Client: The target is the bacterial arabinose 5-phosphate isomerase KdsD, possibly just one domain of it: MLCPSCGHENLPGVEVCEQCLHDLMGLDLPQPKAGLQKHLMEDPIRRLPLRPPVMVSPDDSVGRALDLMRQHRIGSILVVEEGKLVGIFTERGALLQLVGTSADVGTLRMREVMTPDPVVLHEDDTLAFALHQMSIGEFRRLPVVRSDGRPVGVVSIKDILRYIFTLCRS
The starting design is a 78-residue minibinder: GEEEEEEEEEAEAEEAEELFRRINRTVLDDLQAFLDALPDDNDNDPIVRALFRVLLRLTRPYFRSFFHAGGRRRARRA
What is the site like?

Consultant: It is mostly helical, with hydrophobic target residues such as Leu36, Leu40, Leu131, Leu161 and Phe165 bordered by basic ones, including Arg141, Lys158, Arg162 and Arg169. Every structure and binding effect here is computed rather than measured.

Client: Does tyrosine in place of the binder's Phe52 improve binding, or is it a liability?

Consultant: Neither; it's predicted to be neutral. In helix 3, phenylalanine lies against the target's Leu131, Met134, Ser135 and Ile157. Tyrosine gives up Met134 but hydrogen-bonds to the Ser135 backbone, perhaps an even trade. The starting design remains the running best.

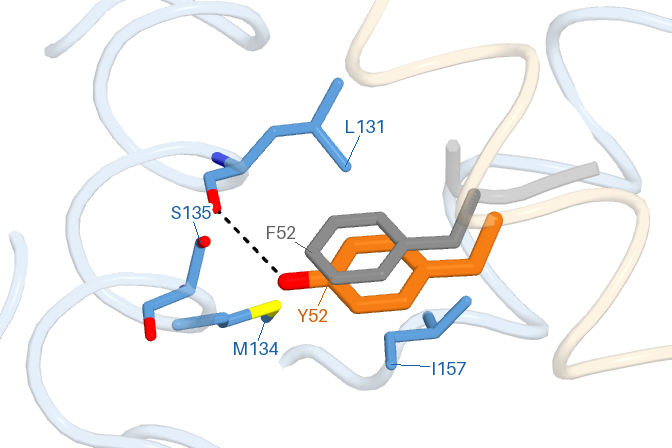
Tyrosine in place of Phe52, with the old side chain gray, the new one orange and the target's Leu131, Met134, Ser135 and Ile157 blue. Dashes in these pictures mark polar contacts in a single prediction; the discussion ignores those that don't recur across predictions.

Client: True or false: phenylalanine in place of Arg76 would cost the binder some binding.

Consultant: False; predicted binding is retained. This tail arginine forms a salt bridge with the target's Asp125 and a backbone hydrogen bond with Val120, whereas phenylalanine only grazes Leu29, Thr126 and Phe129. Those tail contacts seem dispensable. Arg76 stays.

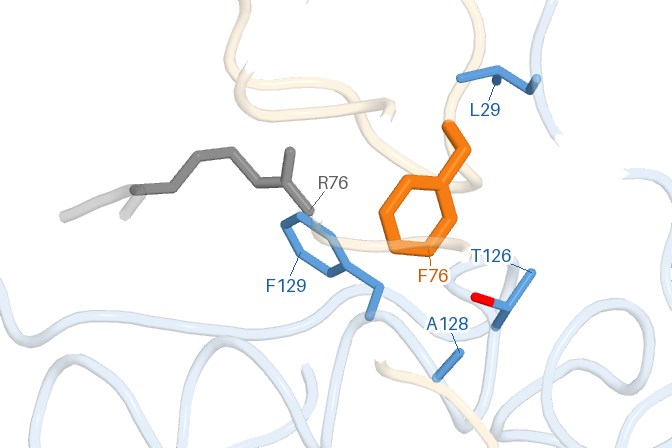
Phenylalanine in place of Arg76, with the old binder overlaid on the new pose, near the target's Leu29, Thr126 and Phe129.

Client: Any binding penalty from isoleucine in place of Ala13, phenylalanine in place of Leu31, alanine in place of Leu58 and aspartate in place of Ala75?

Consultant: Yes, a large predicted penalty, and the pose shifts. In helix 3, Leu58 covers the target's Leu40 and hydrogen-bonds through its backbone to Gln37; alanine hardly reaches either. Ile13 in helix 1 and Asp75 in the tail make no lasting contact, while Phe31 in helix 2 still meets the target's Phe165. Lost packing at 58 may matter, but no edit is isolated, and all are dropped.

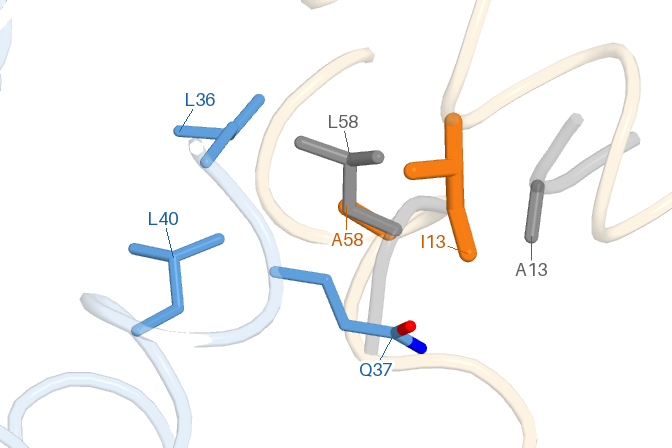
Alanine in place of Leu58 and isoleucine in place of Ala13, with the target's Leu36, Gln37 and Leu40.

Client: What does tyrosine in place of Leu58 do to affinity?

Consultant: It sharply reduces predicted affinity. Tyrosine reaches the target's Leu36, Gln37 and Leu40, but the backbone bond to Gln37 goes, and the binder's Glu17 loses its hydrogen bonds to the Leu36 and Gln37 backbone. The rigid ring may crowd out that helix 1 anchor. Leucine stays.

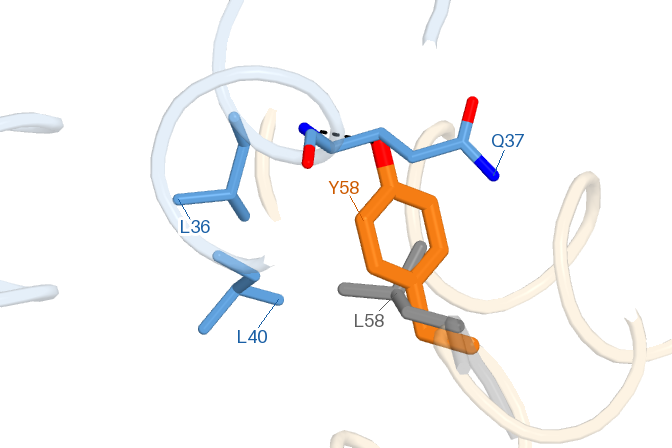
Tyrosine in place of Leu58, with the target's Leu36, Gln37 and Leu40.

Client: Characterise the binding outcome of serine in place of Phe67.

Consultant: Unchanged binding, as modelled. Neither side chain at this helix 4 position makes lasting contact with the target, which probably explains it. The edit isn't kept.

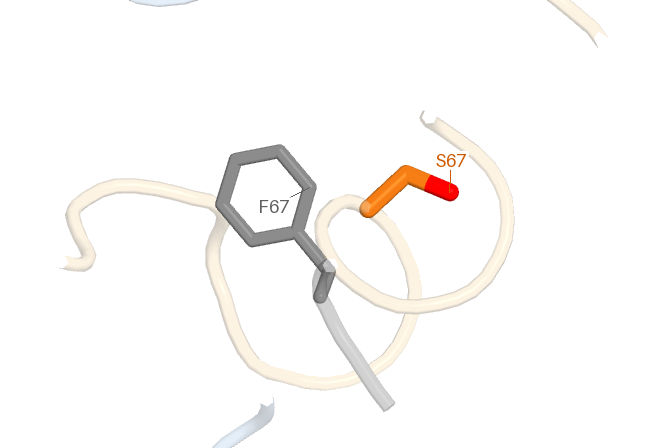
Serine in place of Phe67, with the old binder overlaid on the new pose and no target residue near enough to draw.

Client: I'm considering ordering the variant with glutamate in place of Leu35 and leucine in place of Arg77. Does it bind better or worse than the running best?

Consultant: Far worse in the prediction, which finds no reliable pose. Leu35 in helix 2 nestles among the target's Lys158, Leu161, Arg162 and Phe165, while Arg77 in the tail touches Asp117. Burying a charge against leucine and phenylalanine is a plausible cause, though the edits aren't separated. Both are discarded.

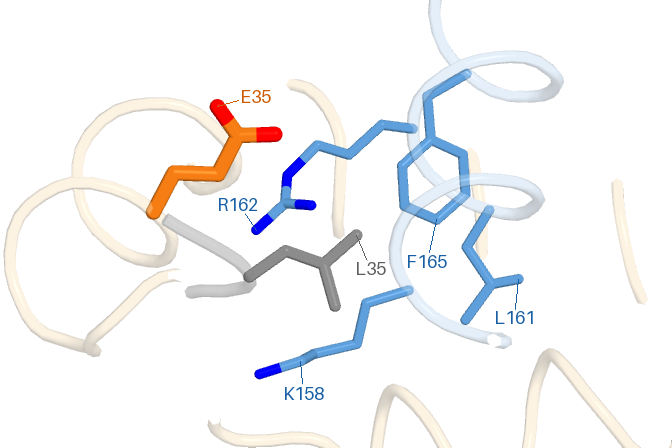
Glutamate in place of Leu35, overlaid on the earlier pose, with the target's Lys158, Leu161, Arg162 and Phe165.

Client: Does phenylalanine in place of Leu31 help on its own, or is it a liability?

Consultant: It's a predicted liability. Both side chains touch the target's Phe165, but the neighbours rearrange: the binder's Phe20 and Ile23 gain contact with Phe165, Leu35 loses it, and Glu17 loses its bond to the target's Gln37 backbone. The extra bulk seems to disturb shared packing, so Leu31 stays.

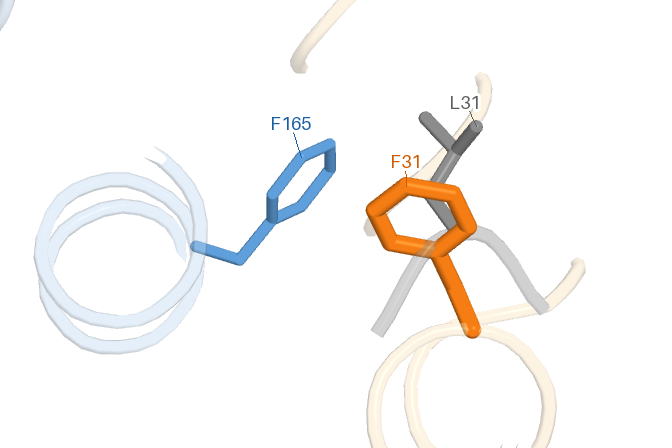
Phenylalanine in place of Leu31, with the target's Phe165.

Client: True or false: tyrosine in place of Gln32, tyrosine in place of Pro39, glutamine in place of Asp41 and tryptophan in place of Arg76 would together cost binding.

Consultant: True; predicted binding falls steeply, with no credible pose. Beforehand, Gln32 in helix 2 skims the target's Arg162, Phe165 and Arg169. In the following loop, Pro39's backbone bonds to the target's Lys158 and Asp41 sits near its like-charged Glu91, while Arg76 pairs with its Asp125. Replacing proline could reshape the loop, but the cause is unresolved. None is kept.

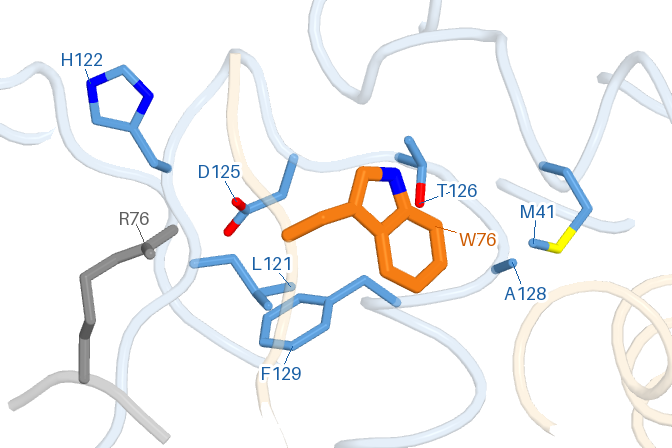
Tryptophan in place of Arg76, overlaid on the earlier pose, near the target's Met41, Asp125, Thr126 and Phe129.

Client: Any binding penalty from isoleucine in place of Thr59?

Consultant: None; it's a predicted bonus. Threonine in helix 3 touches the target's Leu40 and Ala128. Isoleucine keeps both and adds Met41 and Leu131, while the binder's Phe66 settles against the target's Ala128 and His132. Exchanging a hydroxyl for more hydrocarbon probably fills this nonpolar patch better. This becomes the running best.

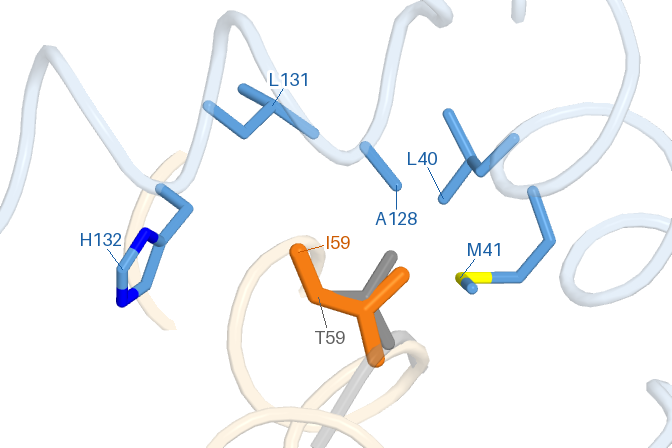
Isoleucine in place of Thr59, with the old binder overlaid on the new pose, among the target's Leu40, Met41, Ala128 and Leu131.

Client: What do leucine in place of Ile23 and glutamate in place of Asp40 do to affinity?

Consultant: They raise predicted affinity, and both carry forward. Loop position 23 has no stable target contact either way. In the loop after helix 2, Glu40 keeps aspartate's backbone bonds to the target's Arg141 and Lys158 but loses its salt bridges to Arg51 and Arg141. The contacts don't explain the gain.

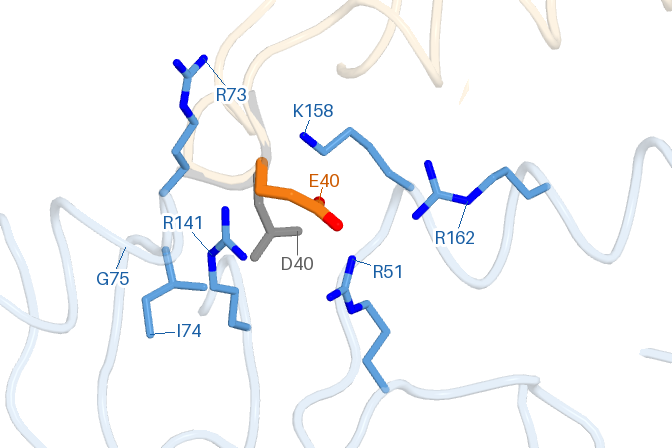
Glutamate in place of Asp40, with target residues including Arg51, Arg141 and Lys158.

Client: Characterise the binding outcome of valine in place of Leu35.

Consultant: Essentially unchanged binding is predicted. Valine gives up the target's Leu161 and Arg162, keeps Phe165 and picks up Lys158, while the binder's Gln32 also meets Phe165. A smaller hydrophobic residue seems tolerable here, unlike perhaps the earlier glutamate. Leucine stays.

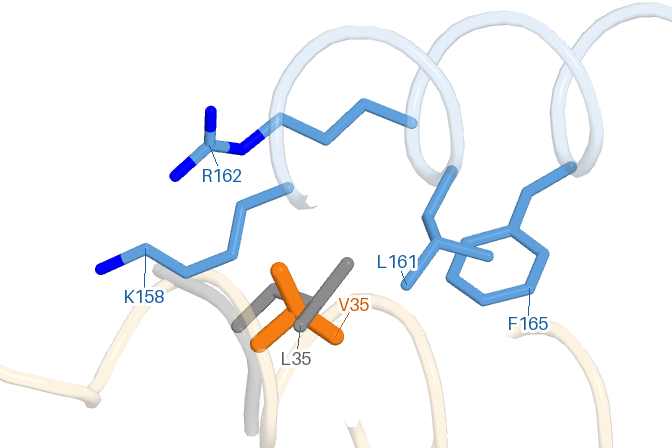
Valine in place of Leu35, with the target's Lys158, Leu161, Arg162 and Phe165.

Client: Would a variant with tyrosine in place of Phe20, phenylalanine in place of Leu28, methionine in place of Glu40 and serine in place of Asn42 bind better or worse than the running best?

Consultant: Much worse, by prediction. Phe20 in helix 1 lies on the target's Leu36, Ile164 and Cys168, and Leu28 in helix 2 on Phe165, Cys168 and Arg169; neither replacement holds any contact. Met40 trades backbone bonds to the target's Arg141 and Lys158 for contact with Arg73, while Ser42, like asparagine, bonds to Lys158. Lost hydrophobic packing is a likely contributor, though blame can't be assigned. All are dropped.

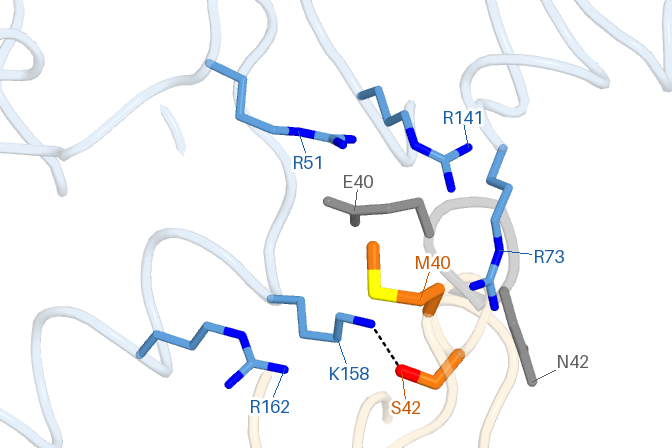
Methionine in place of Glu40 and serine in place of Asn42, near the target's Arg73, Arg141 and Lys158.

Client: Do glutamate in place of Gln32, phenylalanine in place of Val48, asparagine in place of Val54 and methionine in place of Leu58 improve binding, or are they a liability?

Consultant: They improve predicted binding. Position 32 moves from the target's Arg162 to Phe165 and forms a salt bridge with Arg169. In helix 3, position 48 moves from the target's Lys158 to hydrophobic Ile157 and Leu161, while 54 stays out of contact. Met58 touches the target's Leu36, Gln37 and Leu40, as tyrosine does, yet the binder's Glu17 gains a bond to Gln37, perhaps because methionine is flexible. The credit is shared, and all enter the running best.

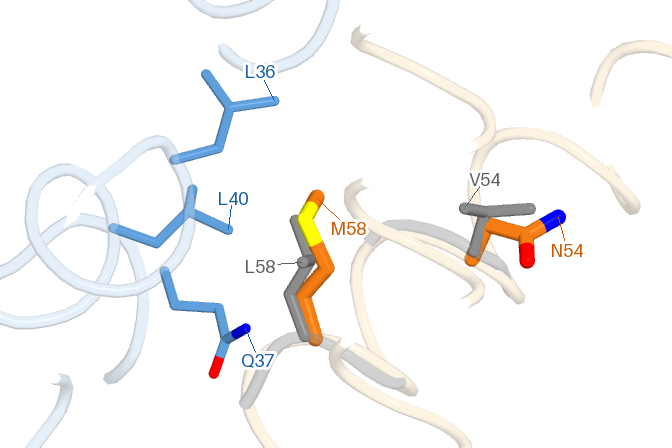
Methionine in place of Leu58 and asparagine in place of Val54, with the target's Leu36, Gln37 and Leu40.

Client: True or false: glutamate in place of Leu38 and phenylalanine in place of Leu56 would cost binding.

Consultant: True; the predicted loss is large. Glu38 in the loop keeps a backbone bond to the target's Lys158 but loses leucine's packing against it. Phe56 in helix 3 adds the target's Ile157 to Leu131 and Ser135, while the binder's Phe48 loses Ile157 and Glu40 loses its backbone bond to the target's Arg141. The rings may compete for space, but either edit could be responsible. Neither is kept.

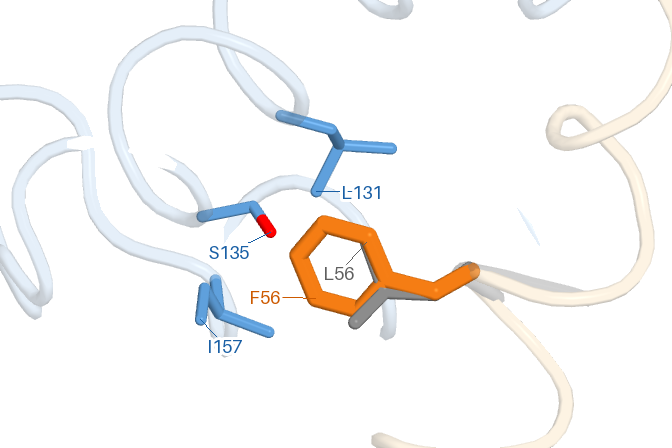
Phenylalanine in place of Leu56, with the target's Leu131, Ser135 and Ile157.

Client: Any binding penalty from tyrosine in place of Phe63?

Consultant: None predicted, and no bonus either. Both rings in helix 4 only brush the target's His132, and the hydroxyl finds no partner. Phenylalanine stays.

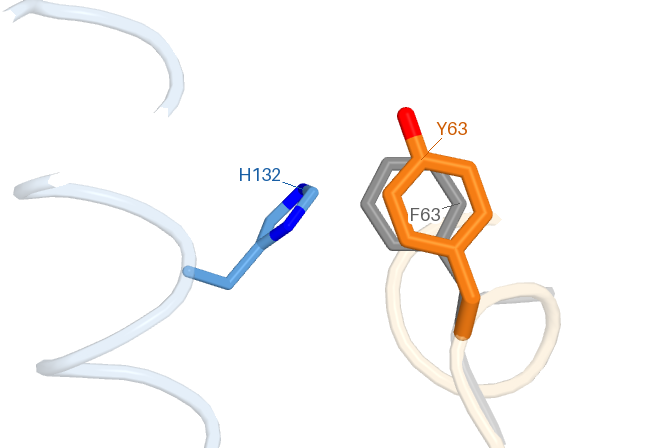
Tyrosine in place of Phe63, with the target's His132.

Client: What do tyrosine in place of Glu14 and phenylalanine in place of Arg21 do to affinity?

Consultant: They leave predicted affinity about where it is. In helix 1, Tyr14 gives up glutamate's hydrogen bond to the target's Gln37, and Phe21 rests on Leu36 as arginine does. These positions look permissive, and neither edit is adopted.

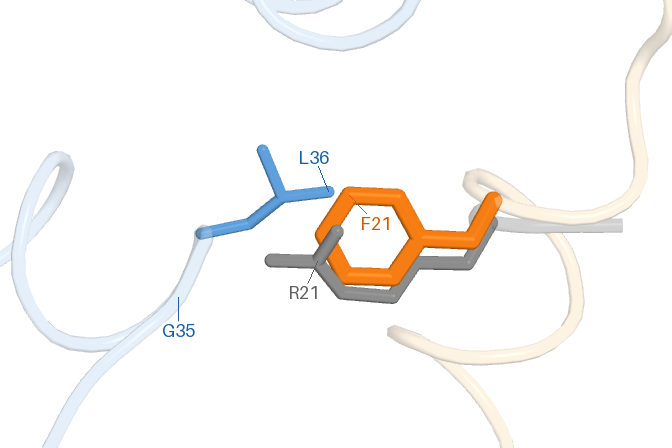
Phenylalanine in place of Arg21, with the target's Gly35 and Leu36.

Client: Characterise the binding outcome of tyrosine in place of Phe63 together with glutamate in place of Ala75.

Consultant: Binding is computed to be about the same. Tyr63 now sits more firmly on the target's His132, while tail position 75 loses alanine's faint touch on Phe129. Both appear peripheral, and the running best stands.

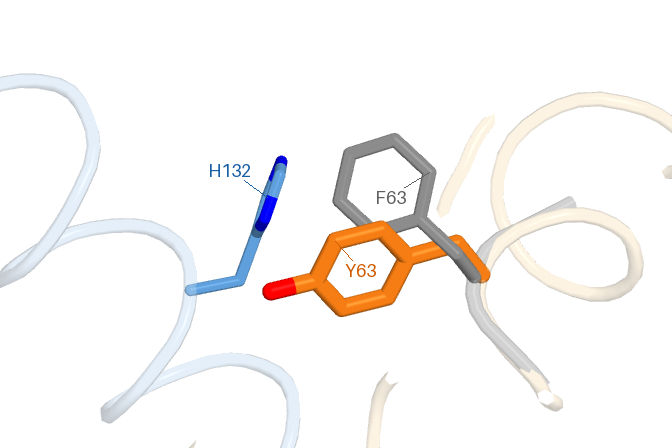
Tyrosine in place of Phe63 in the paired variant, with the target's His132.

Client: If I order valine in place of Leu56, should it bind better or worse than the running best?

Consultant: Neither; it's predicted to be about the same. Valine loses the target's Leu131 and scarcely reaches Ser135, but the binder's Phe52 gains the target's Met134, possibly compensating. Leucine stays.

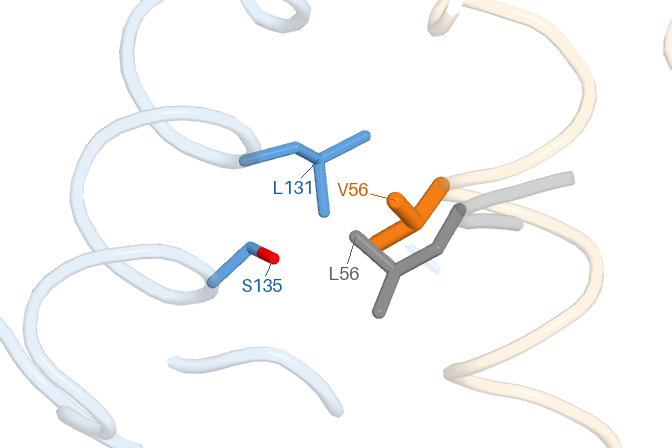
Valine in place of Leu56, with the target's Leu131 and Ser135.

Client: Which design is best overall?

Consultant: The one carrying Leu23, Glu32, Glu40, Phe48, Asn54, Met58 and Ile59. It is predicted to bind far better than the start, with a confidently modelled interface: GEEEEEEEEEAEAEEAEELFRRLNRTVLDDLEAFLDALPEDNDNDPIFRALFRNLLRMIRPYFRSFFHAGGRRRARRA

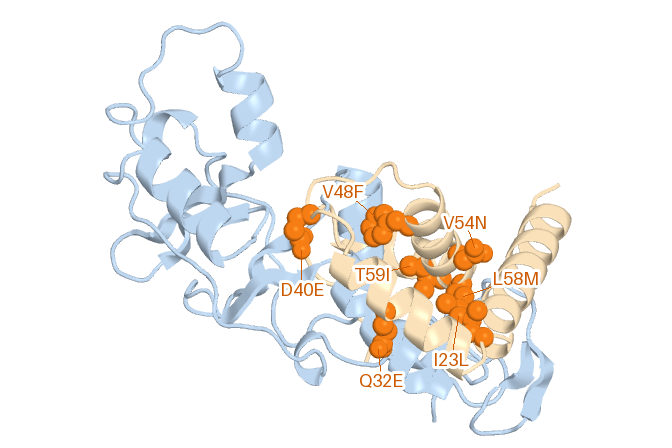
The final complex, with the target pale blue, the binder pale orange and side chains that differ from the start as orange spheres.

Client: What does this target want from a binder?

Consultant: The predictions favor a broad, fitted hydrophobic face. The binder's Phe20, Leu28, Leu31 and Leu35 surround the target's Phe165, while Phe48, Phe52 and Leu55 cover its Leu131, Ile157 and Leu161. Isoleucine at 59, against the target's Leu40, Met41, Ala128 and Leu131, is the only gain traced to a single edit. Position 58 appears to suit leucine or methionine, and 35 and 56 tolerate valine.

At the rim, they favor acidic binder residues facing target arginines: Asp29 and Glu32 at Arg169, Asp36 at Arg162, and Glu40 and Asp43 at Arg141 and Arg140. Glu17's bonds to the target's Leu36 and Gln37 backbone also look worth preserving.

They disfavor phenylalanine at 31 and tyrosine at 58. Less certainly, since the edits come in groups, they disfavor charge at 35 or 38, alanine at 58 and larger side chains at 20, 28 or 56. The edits tried in helix 4 and the tail bring no predicted gain.